# Reshaping a minibinder against a Streptomyces SH3 domain-containing protein

Our target was an SH3 domain-containing protein from Streptomyces.

Target sequence: MPQLTRNPRVRAGAVVAALSLALTAGAGVSTANASQSVVGTSACGKKYAAGYWWTFPTTNIKLRSGPGTNYAALGVVHEGDGLEVKCKAKKAGWMRVVGLNGPQEGRTGWVASKYLH

Starting binder: EELVDLEKIKKRGVMYIYVEVNGKFIPIEVSLEGVETKDDLFKALREKAKKVKKELEKKGIPYKYFHVKKQ

This is the structural model for those sequences.
């Protein structure tokens, strides 16, 4: 009985195998991963209309799943790539953004504002 | 649907970045000549912003800038 991902992961996780998988894509367990819960607008303080504020990082920065260094890094926004600011977080020093070009184009997440112009 | 509608932007021929000085947004024209891709666009915007920052800092003018749409 071939199980797409009888991934014990759910609880057992043991099947490390889960990893080698599964080659054939089919093994993909939860890549729910990359799209894992990005903290939503409930963490926003001041919000901005679409297209209102574009900015750029001054260095390569992490795009995170939430407003804090304790949140998973979803990927890297390259220095100088465009970001649209959706809100300033209630937590000082963080902004919710969406990538305008580059590797994170179209992706929403959170960045440390001290690295933005 | 596109976050950056390059065709619409290029049709206008220019784009403005806005620098905030003393609560006022000052429009600064950015030429789109030679812009073919989104990367080109953001390079043009970034280079203009750097130039403006340098001028404002030289004059000692405090600023916060780069709002593409103000209205």

Every structure and outcome here came from computer prediction, and none was tested by experiment.

## L45K+K53A

We began on the binder's second helix, where L45 grazed the target's F56 and K53 grazed the target's H117.

This mutant was predicted to bind far more weakly than the starting binder, which remained our working design. It could not be placed reliably on the target. A charged lysine may have been unwelcome beside an aromatic ring, though such light original contacts hardly explained so large a loss.

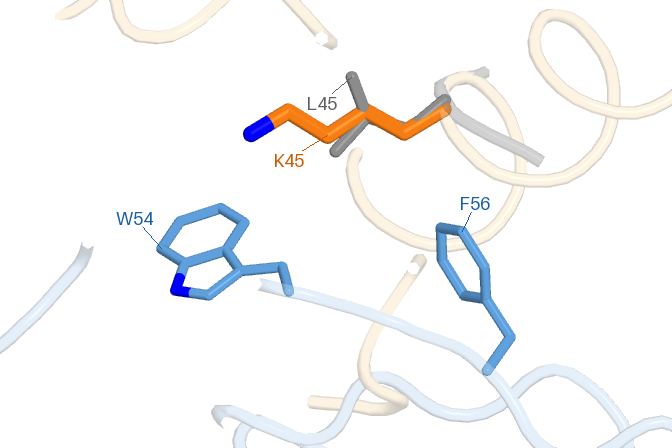
L45K overlaid on the earlier pose near W54 and F56, with the old side chain gray, the new one orange and target residues blue. Dashes in these pictures mark polar contacts in a single prediction; the text follows the consensus of the predictions, so the two can differ.

## L3F+K38R

In a binder loop, L3 rested against the target's V98 and L100, while K38, on the second helix, formed a salt bridge with the target's E105.

Predicted affinity fell, and we kept neither replacement. R38 preserved the salt bridge and added a hydrogen bond to the target's L100 backbone, but F3 left leucine's partners for G106. Giving up that hydrophobic fit may have cost more than arginine could repay.

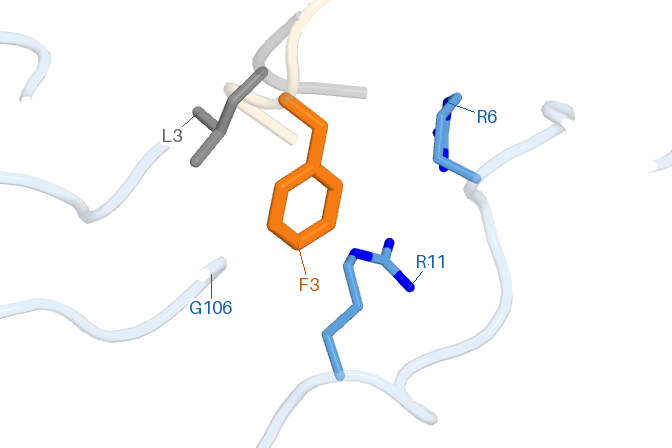
L3F near target R6, R11 and G106, with the old binder overlaid on the new pose.

## F25M+F42N

Binder F25, in the second strand, had no lasting contact with the target. F42, on the second helix, nestled among the target's W54, G82, L100 and N101.

The modelled interface deteriorated sharply, leaving no trustworthy arrangement of the complex. My suspicion fell on F42N, since a small polar amide is a poor substitute for a ring between tryptophan and leucine. Still, F25M could have disturbed the binder's own fold.

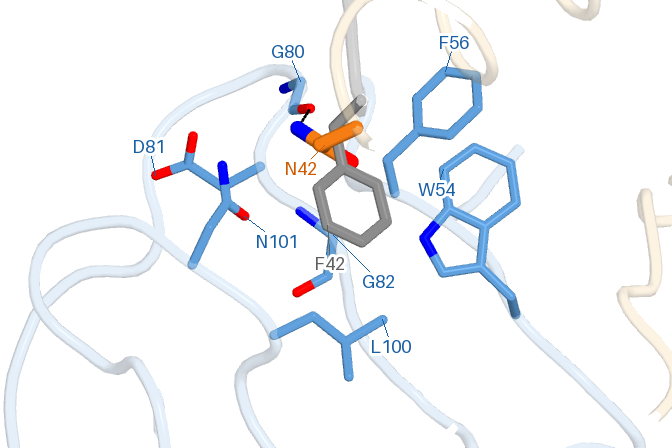
F42N amid target W54, F56, G82, L100 and N101.

## K64W+F66R

Now to the binder's third strand. K64 did not engage the target, and F66 only brushed its W53, W54 and T55.

Predicted affinity was essentially unchanged, so the working design stayed. Neither new side chain found a lasting partner. Even drastic changes in chemistry apparently mattered little when they neither removed nor created a firm contact.

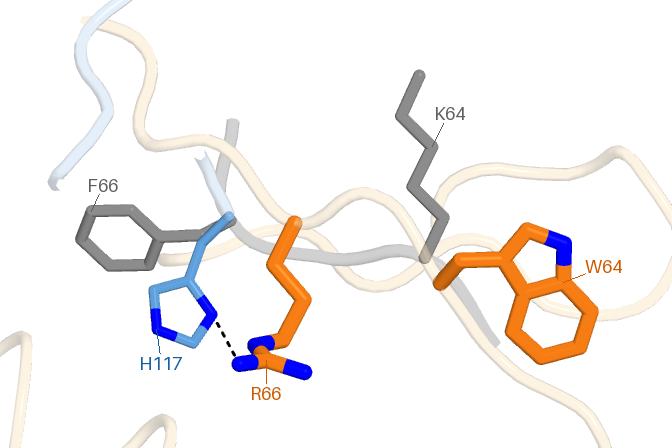
K64W+F66R near target H117, with the old binder overlaid on the new pose.

## L3D+K70L

Here we had binder L3 again, lying against the target's V98 and L100, together with K70, a loop residue that skimmed the target's Y52.

The pair was predicted to weaken binding and was dropped. L70 reached the target's G51 and W54, with a backbone hydrogen bond to G51. But D3 lost its hydrophobic contacts and brought a negative charge close to the target's E105, a repulsion that probably helped outweigh the gain. Binder R46 also lost its hydrogen bond to the target's G80 backbone.

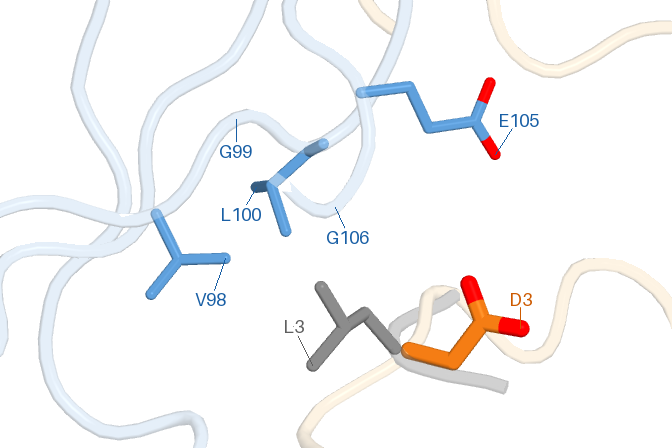
L3D beside target V98, L100, E105 and G106.

## H67V+V68F

These neighbours in the binder's third strand each leaned on a target tryptophan, H67 on W53 and V68 on W54.

In silico, the mutant performed about as well as the working design, and we did not adopt it. V67 and F68 kept the same partners, and binder L45 settled against the target's F56. The tryptophans seemed to accept side chains of quite different sizes.

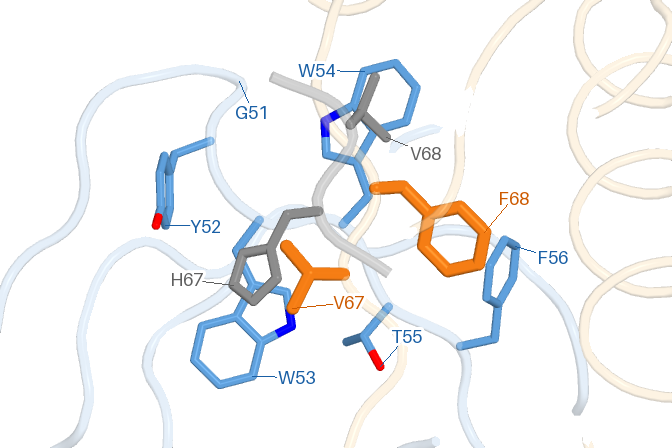
H67V+V68F alongside target Y52, W53 and W54.

## K38E+L45I

Back on the second helix, binder K38 supplied the salt bridge to the target's E105, and L45 lay at the edge of the target's F56.

The mutant underperformed badly in silico, with no dependable binding geometry. Reversing the charge at position 38 would turn attraction to E105 into repulsion, a plausible cause. Isoleucine is also less suited to helices than leucine, so I could not blame K38E alone.

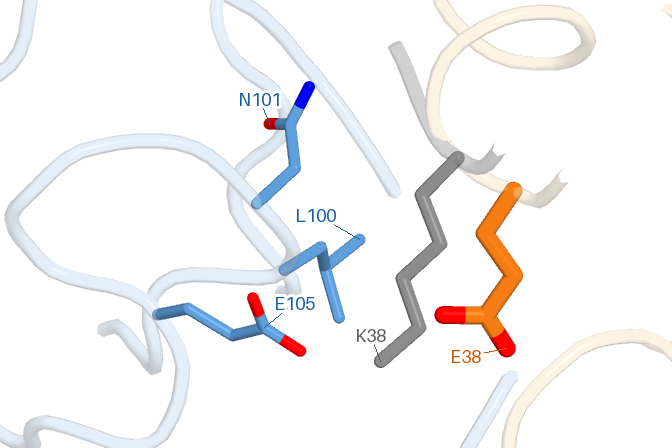
K38E near target L100, N101 and E105.

## F42H+F66L

Both replacements removed a binder phenylalanine: F42, lodged among the target's W54, G82, L100 and N101, and F66, in glancing contact with its W53, W54 and T55.

Predicted affinity plunged, and no convincing complex emerged. Recall that position 66 had tolerated arginine, which pointed toward F42H as the problem. Histidine kept a ring, but a smaller, more polar one. Taken with the asparagine mutant, this suggested that the site needed hydrophobic bulk.

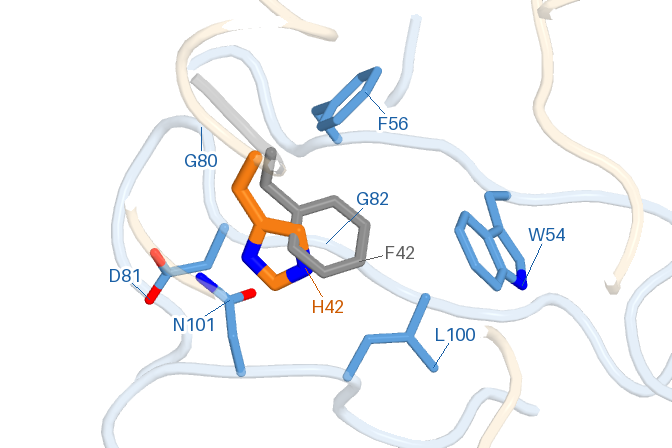
F42H overlaid on the earlier pose among target W54, F56, G82, L100 and N101.

## K64F+K70I

Next came two binder lysines: K64, which had no regular partner on the target, and K70, which just reached its Y52.

The modelled interface was neither better nor worse to any real degree, and the working design stood. F64 stayed uninvolved, as tryptophan had. I70 lay against the target's G51 and W54, so an added hydrophobic contact at this edge did not guarantee a benefit.

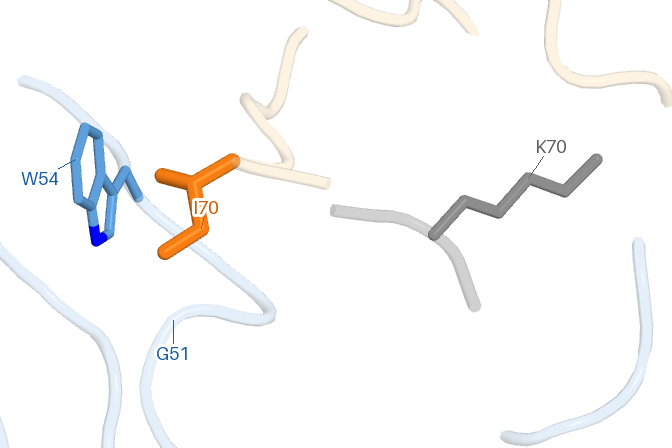
K70I near target G51 and W54, with the old binder overlaid on the new pose.

## A49V+V68A

Binder A49, on the second helix, made no sustained contact with the target, while V68 sat against the target's W54.

This mutant was predicted to bind more tightly and became the working design. V49 reached the target's H117, and A68 still touched W54. Along the helix, binder L45 met F56 and K53 met H117, although R46 lost its hydrogen bond to G80. Valine's extra bulk may have filled a gap beside H117, while alanine may have let the strand sit closer.

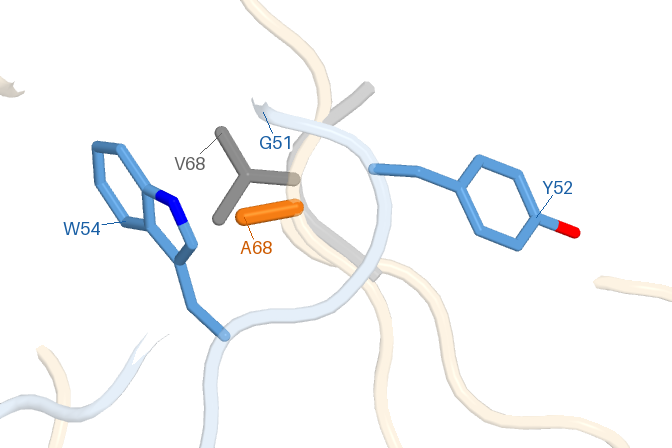
V68A next to target G51, Y52 and W54.

## V4Y+K69N

In the new working design, the binder's loop residues V4 and K69 both touched the target, V4 at W54 and L100, and K69 at Y52.

Together, the replacements were predicted to weaken binding greatly, and we discarded them. Y4 kept L100 but lost W54. N69 traded Y52 for a hydrogen bond to the G51 backbone, and binder K70 slipped off G51. Tyrosine may have been too large for the niche that valine had filled.

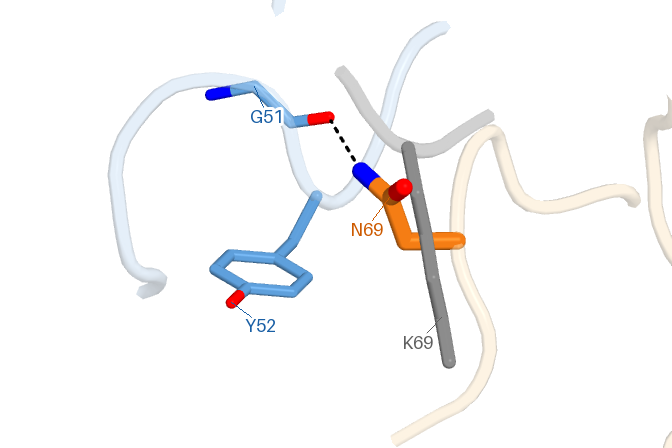
K69N beside target G51 and Y52.

## A68P+K70M

Near the binder's C-terminus, A68 contacted the target's W54, and K70 contacted its G51.

The mutant underperformed the working design in silico. P68 still touched W54 and binder R46 regained its hydrogen bond to G80, but M70 drew away from the target. Proline lacks a backbone NH and fits poorly in strands, so it may have unsettled this segment.

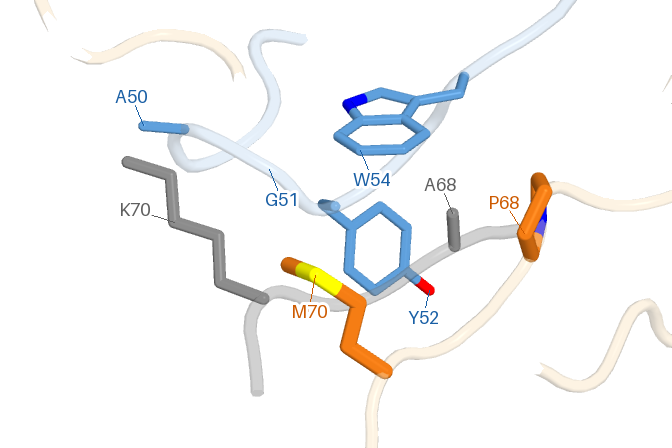
A68P+K70M near target G51, Y52 and W54.

## R46Y+H67F

At this point binder R46, on the second helix, rested on the target's G80, and H67 only grazed the target's Y52 and W53.

Predicted affinity rose substantially, and we carried both replacements forward. Look at what Y46 did: it spread across the target's F56, E79, G80 and H117, and hydrogen-bonded to E79 and H117. Meanwhile F67 settled on W53. Tyrosine plausibly suited this mixed surface by offering a ring for the aromatic residues and a hydroxyl for the polar ones, though F67 may have shared the credit.

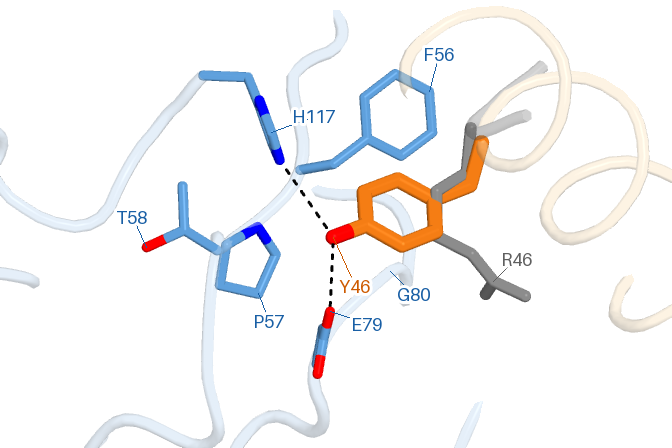
R46Y among target F56, E79, G80 and H117.

## Y65R+F66I

In the third strand, binder Y65 lightly touched the target's H117, and F66 formed a backbone-to-backbone hydrogen bond with it.

The modelled interface improved, making this the working design. R65 lay against the target's W53, and binder A68 came to rest on W54. I66 merely skimmed H117, and Y46 lost its hydrogen bond there. Arginine's flat, charged end can interact favorably with tryptophan, and isoleucine suits strands, so either might have compensated for the lost bonds.

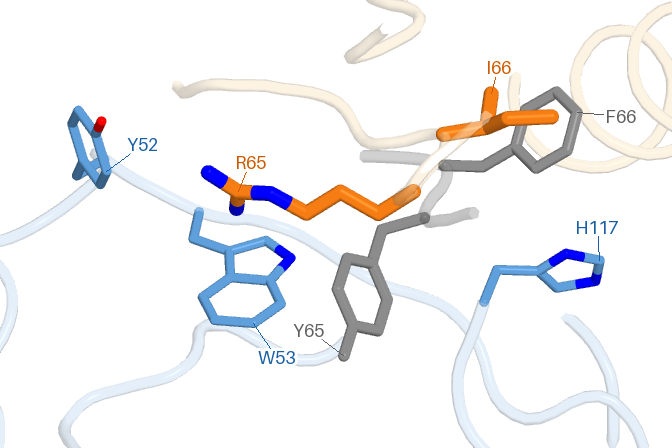
Y65R+F66I near target Y52, W53 and H117.

## V49S+R65S

Serine then replaced binder V49, which lay against the target's F56 and H117, and binder R65, which lay against its W53.

The mutant was predicted to bind more weakly, so valine and arginine stayed. S49 retained H117 but lost F56, and S65 left W53 to brush H117. Binder A68 also came off W54, and D39 lost a hydrogen bond to the target's G102 backbone. Serine was probably too short to cover these aromatic surfaces.

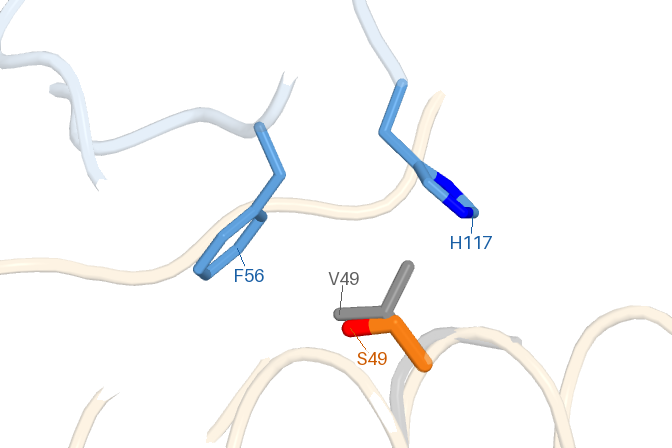
V49S beside target F56 and H117.

## Y46I+K69Y

Binder Y46 covered the target's F56, E79, G80 and H117 and hydrogen-bonded to E79. Binder K69 hovered at the fringe of G51, Y52 and W54.

Predicted affinity declined, and the working design was retained. I46 kept F56, G80 and H117 but lost E79, and D39's bond to G102 disappeared. There were gains: Y69 met Y52, binder K50 formed a salt bridge with E79, and K53 hydrogen-bonded to H117. Apparently these did not make up for tyrosine's reach and hydroxyl.

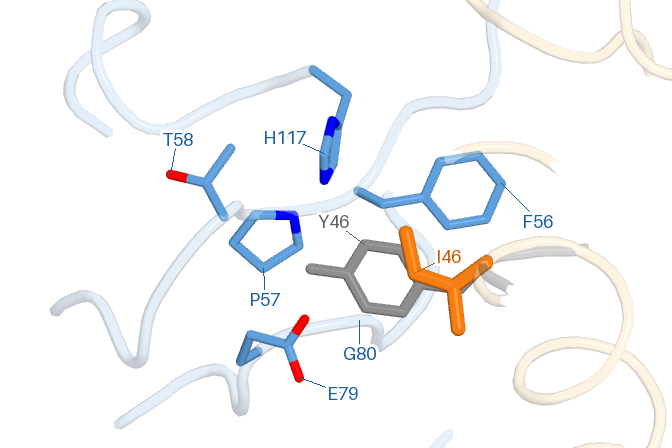
Y46I among target F56, E79, G80 and H117.

## Y46F+A68D

Phenylalanine removed just the hydroxyl from binder Y46, the group suited to its hydrogen bond with the target's E79. Binder A68 rested on the target's W54, and their backbones were hydrogen-bonded.

The modelled interface deteriorated markedly, and neither replacement was kept. The binder shifted. F46 touched the same residues without the hydrogen bond, while D68 abandoned W54 and only grazed the target's K88. Binder R65 left W53, and K70 lost its backbone bond to G51, despite new contacts elsewhere. A charge against tryptophan probably dislodged the strand, though the missing hydroxyl may also have mattered.

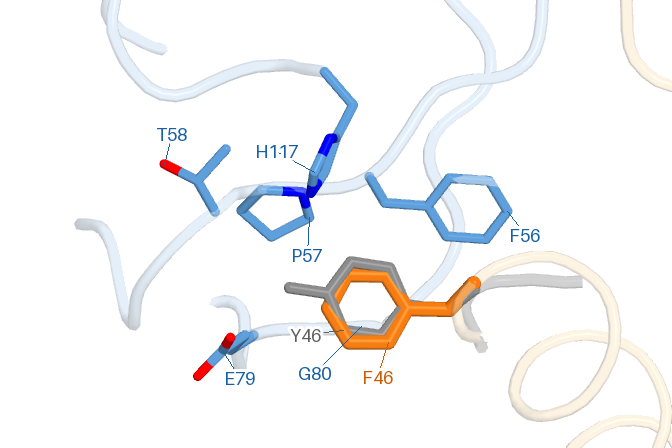
Y46F among target F56, E79, G80 and H117.

## L3F+R65Q

Binder L3 still sat against the target's V98 and L100, and binder R65 against its W53.

This combination was predicted to weaken binding severely and was set aside. F3 kept both partners this time and added G106, whereas Q65 only skimmed W53 and H117, and binder D39 lost its bond to G102. As with serine, losing arginine's hold on W53 was a plausible cause. Yet both mutants containing L3F had lost ground, so the ring may have contributed in ways its contacts did not reveal.

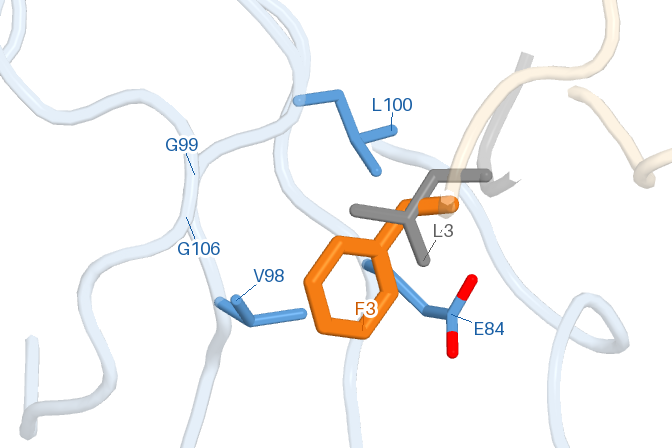
L3F near target V98, L100 and G106.

## What the predictions favored

The best design carried R46Y+A49V+Y65R+F66I+H67F+V68A. It was predicted to bind far more tightly than the starting binder, with a confidently modelled interface.

Final sequence: EELVDLEKIKKRGVMYIYVEVNGKFIPIEVSLEGVETKDDLFKALYEKVKKVKKELEKKGIPYKRIFAKKQ

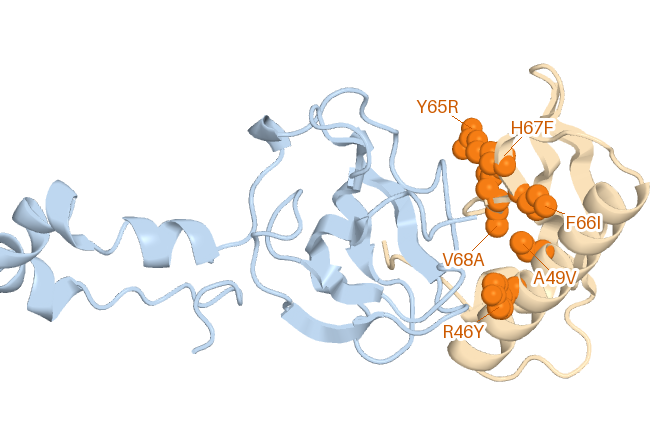
The final complex, with the target pale blue, the binder pale orange and side chains differing from the start as orange spheres.

So what did this target want? Remembering that replacements always came in pairs, the predictions favored a hydrophobic centre: binder F42 among the target's W54, F56 and L100, supported by compact aliphatic residues at 3 and 4 and by M15. Along the helix, they favored L45 and V49 against F56, and a tyrosine at 46 that could both cover F56 and hydrogen-bond to E79. At the polar rim, binder K38 paired with E105, and D39 bonded to N101 and G102.

On the third strand, the predictions favored arginine at 65 and phenylalanine at 67 against the target's W53, and a small nonpolar residue at 68 against W54, with backbone hydrogen bonds from binder positions 68 and 70.

They argued against polar residues at binder position 42, negative charge at 3 or 38 near E105, large rings at 3 and 4, proline or aspartate at 68, and shorter polar side chains at 49 and 65.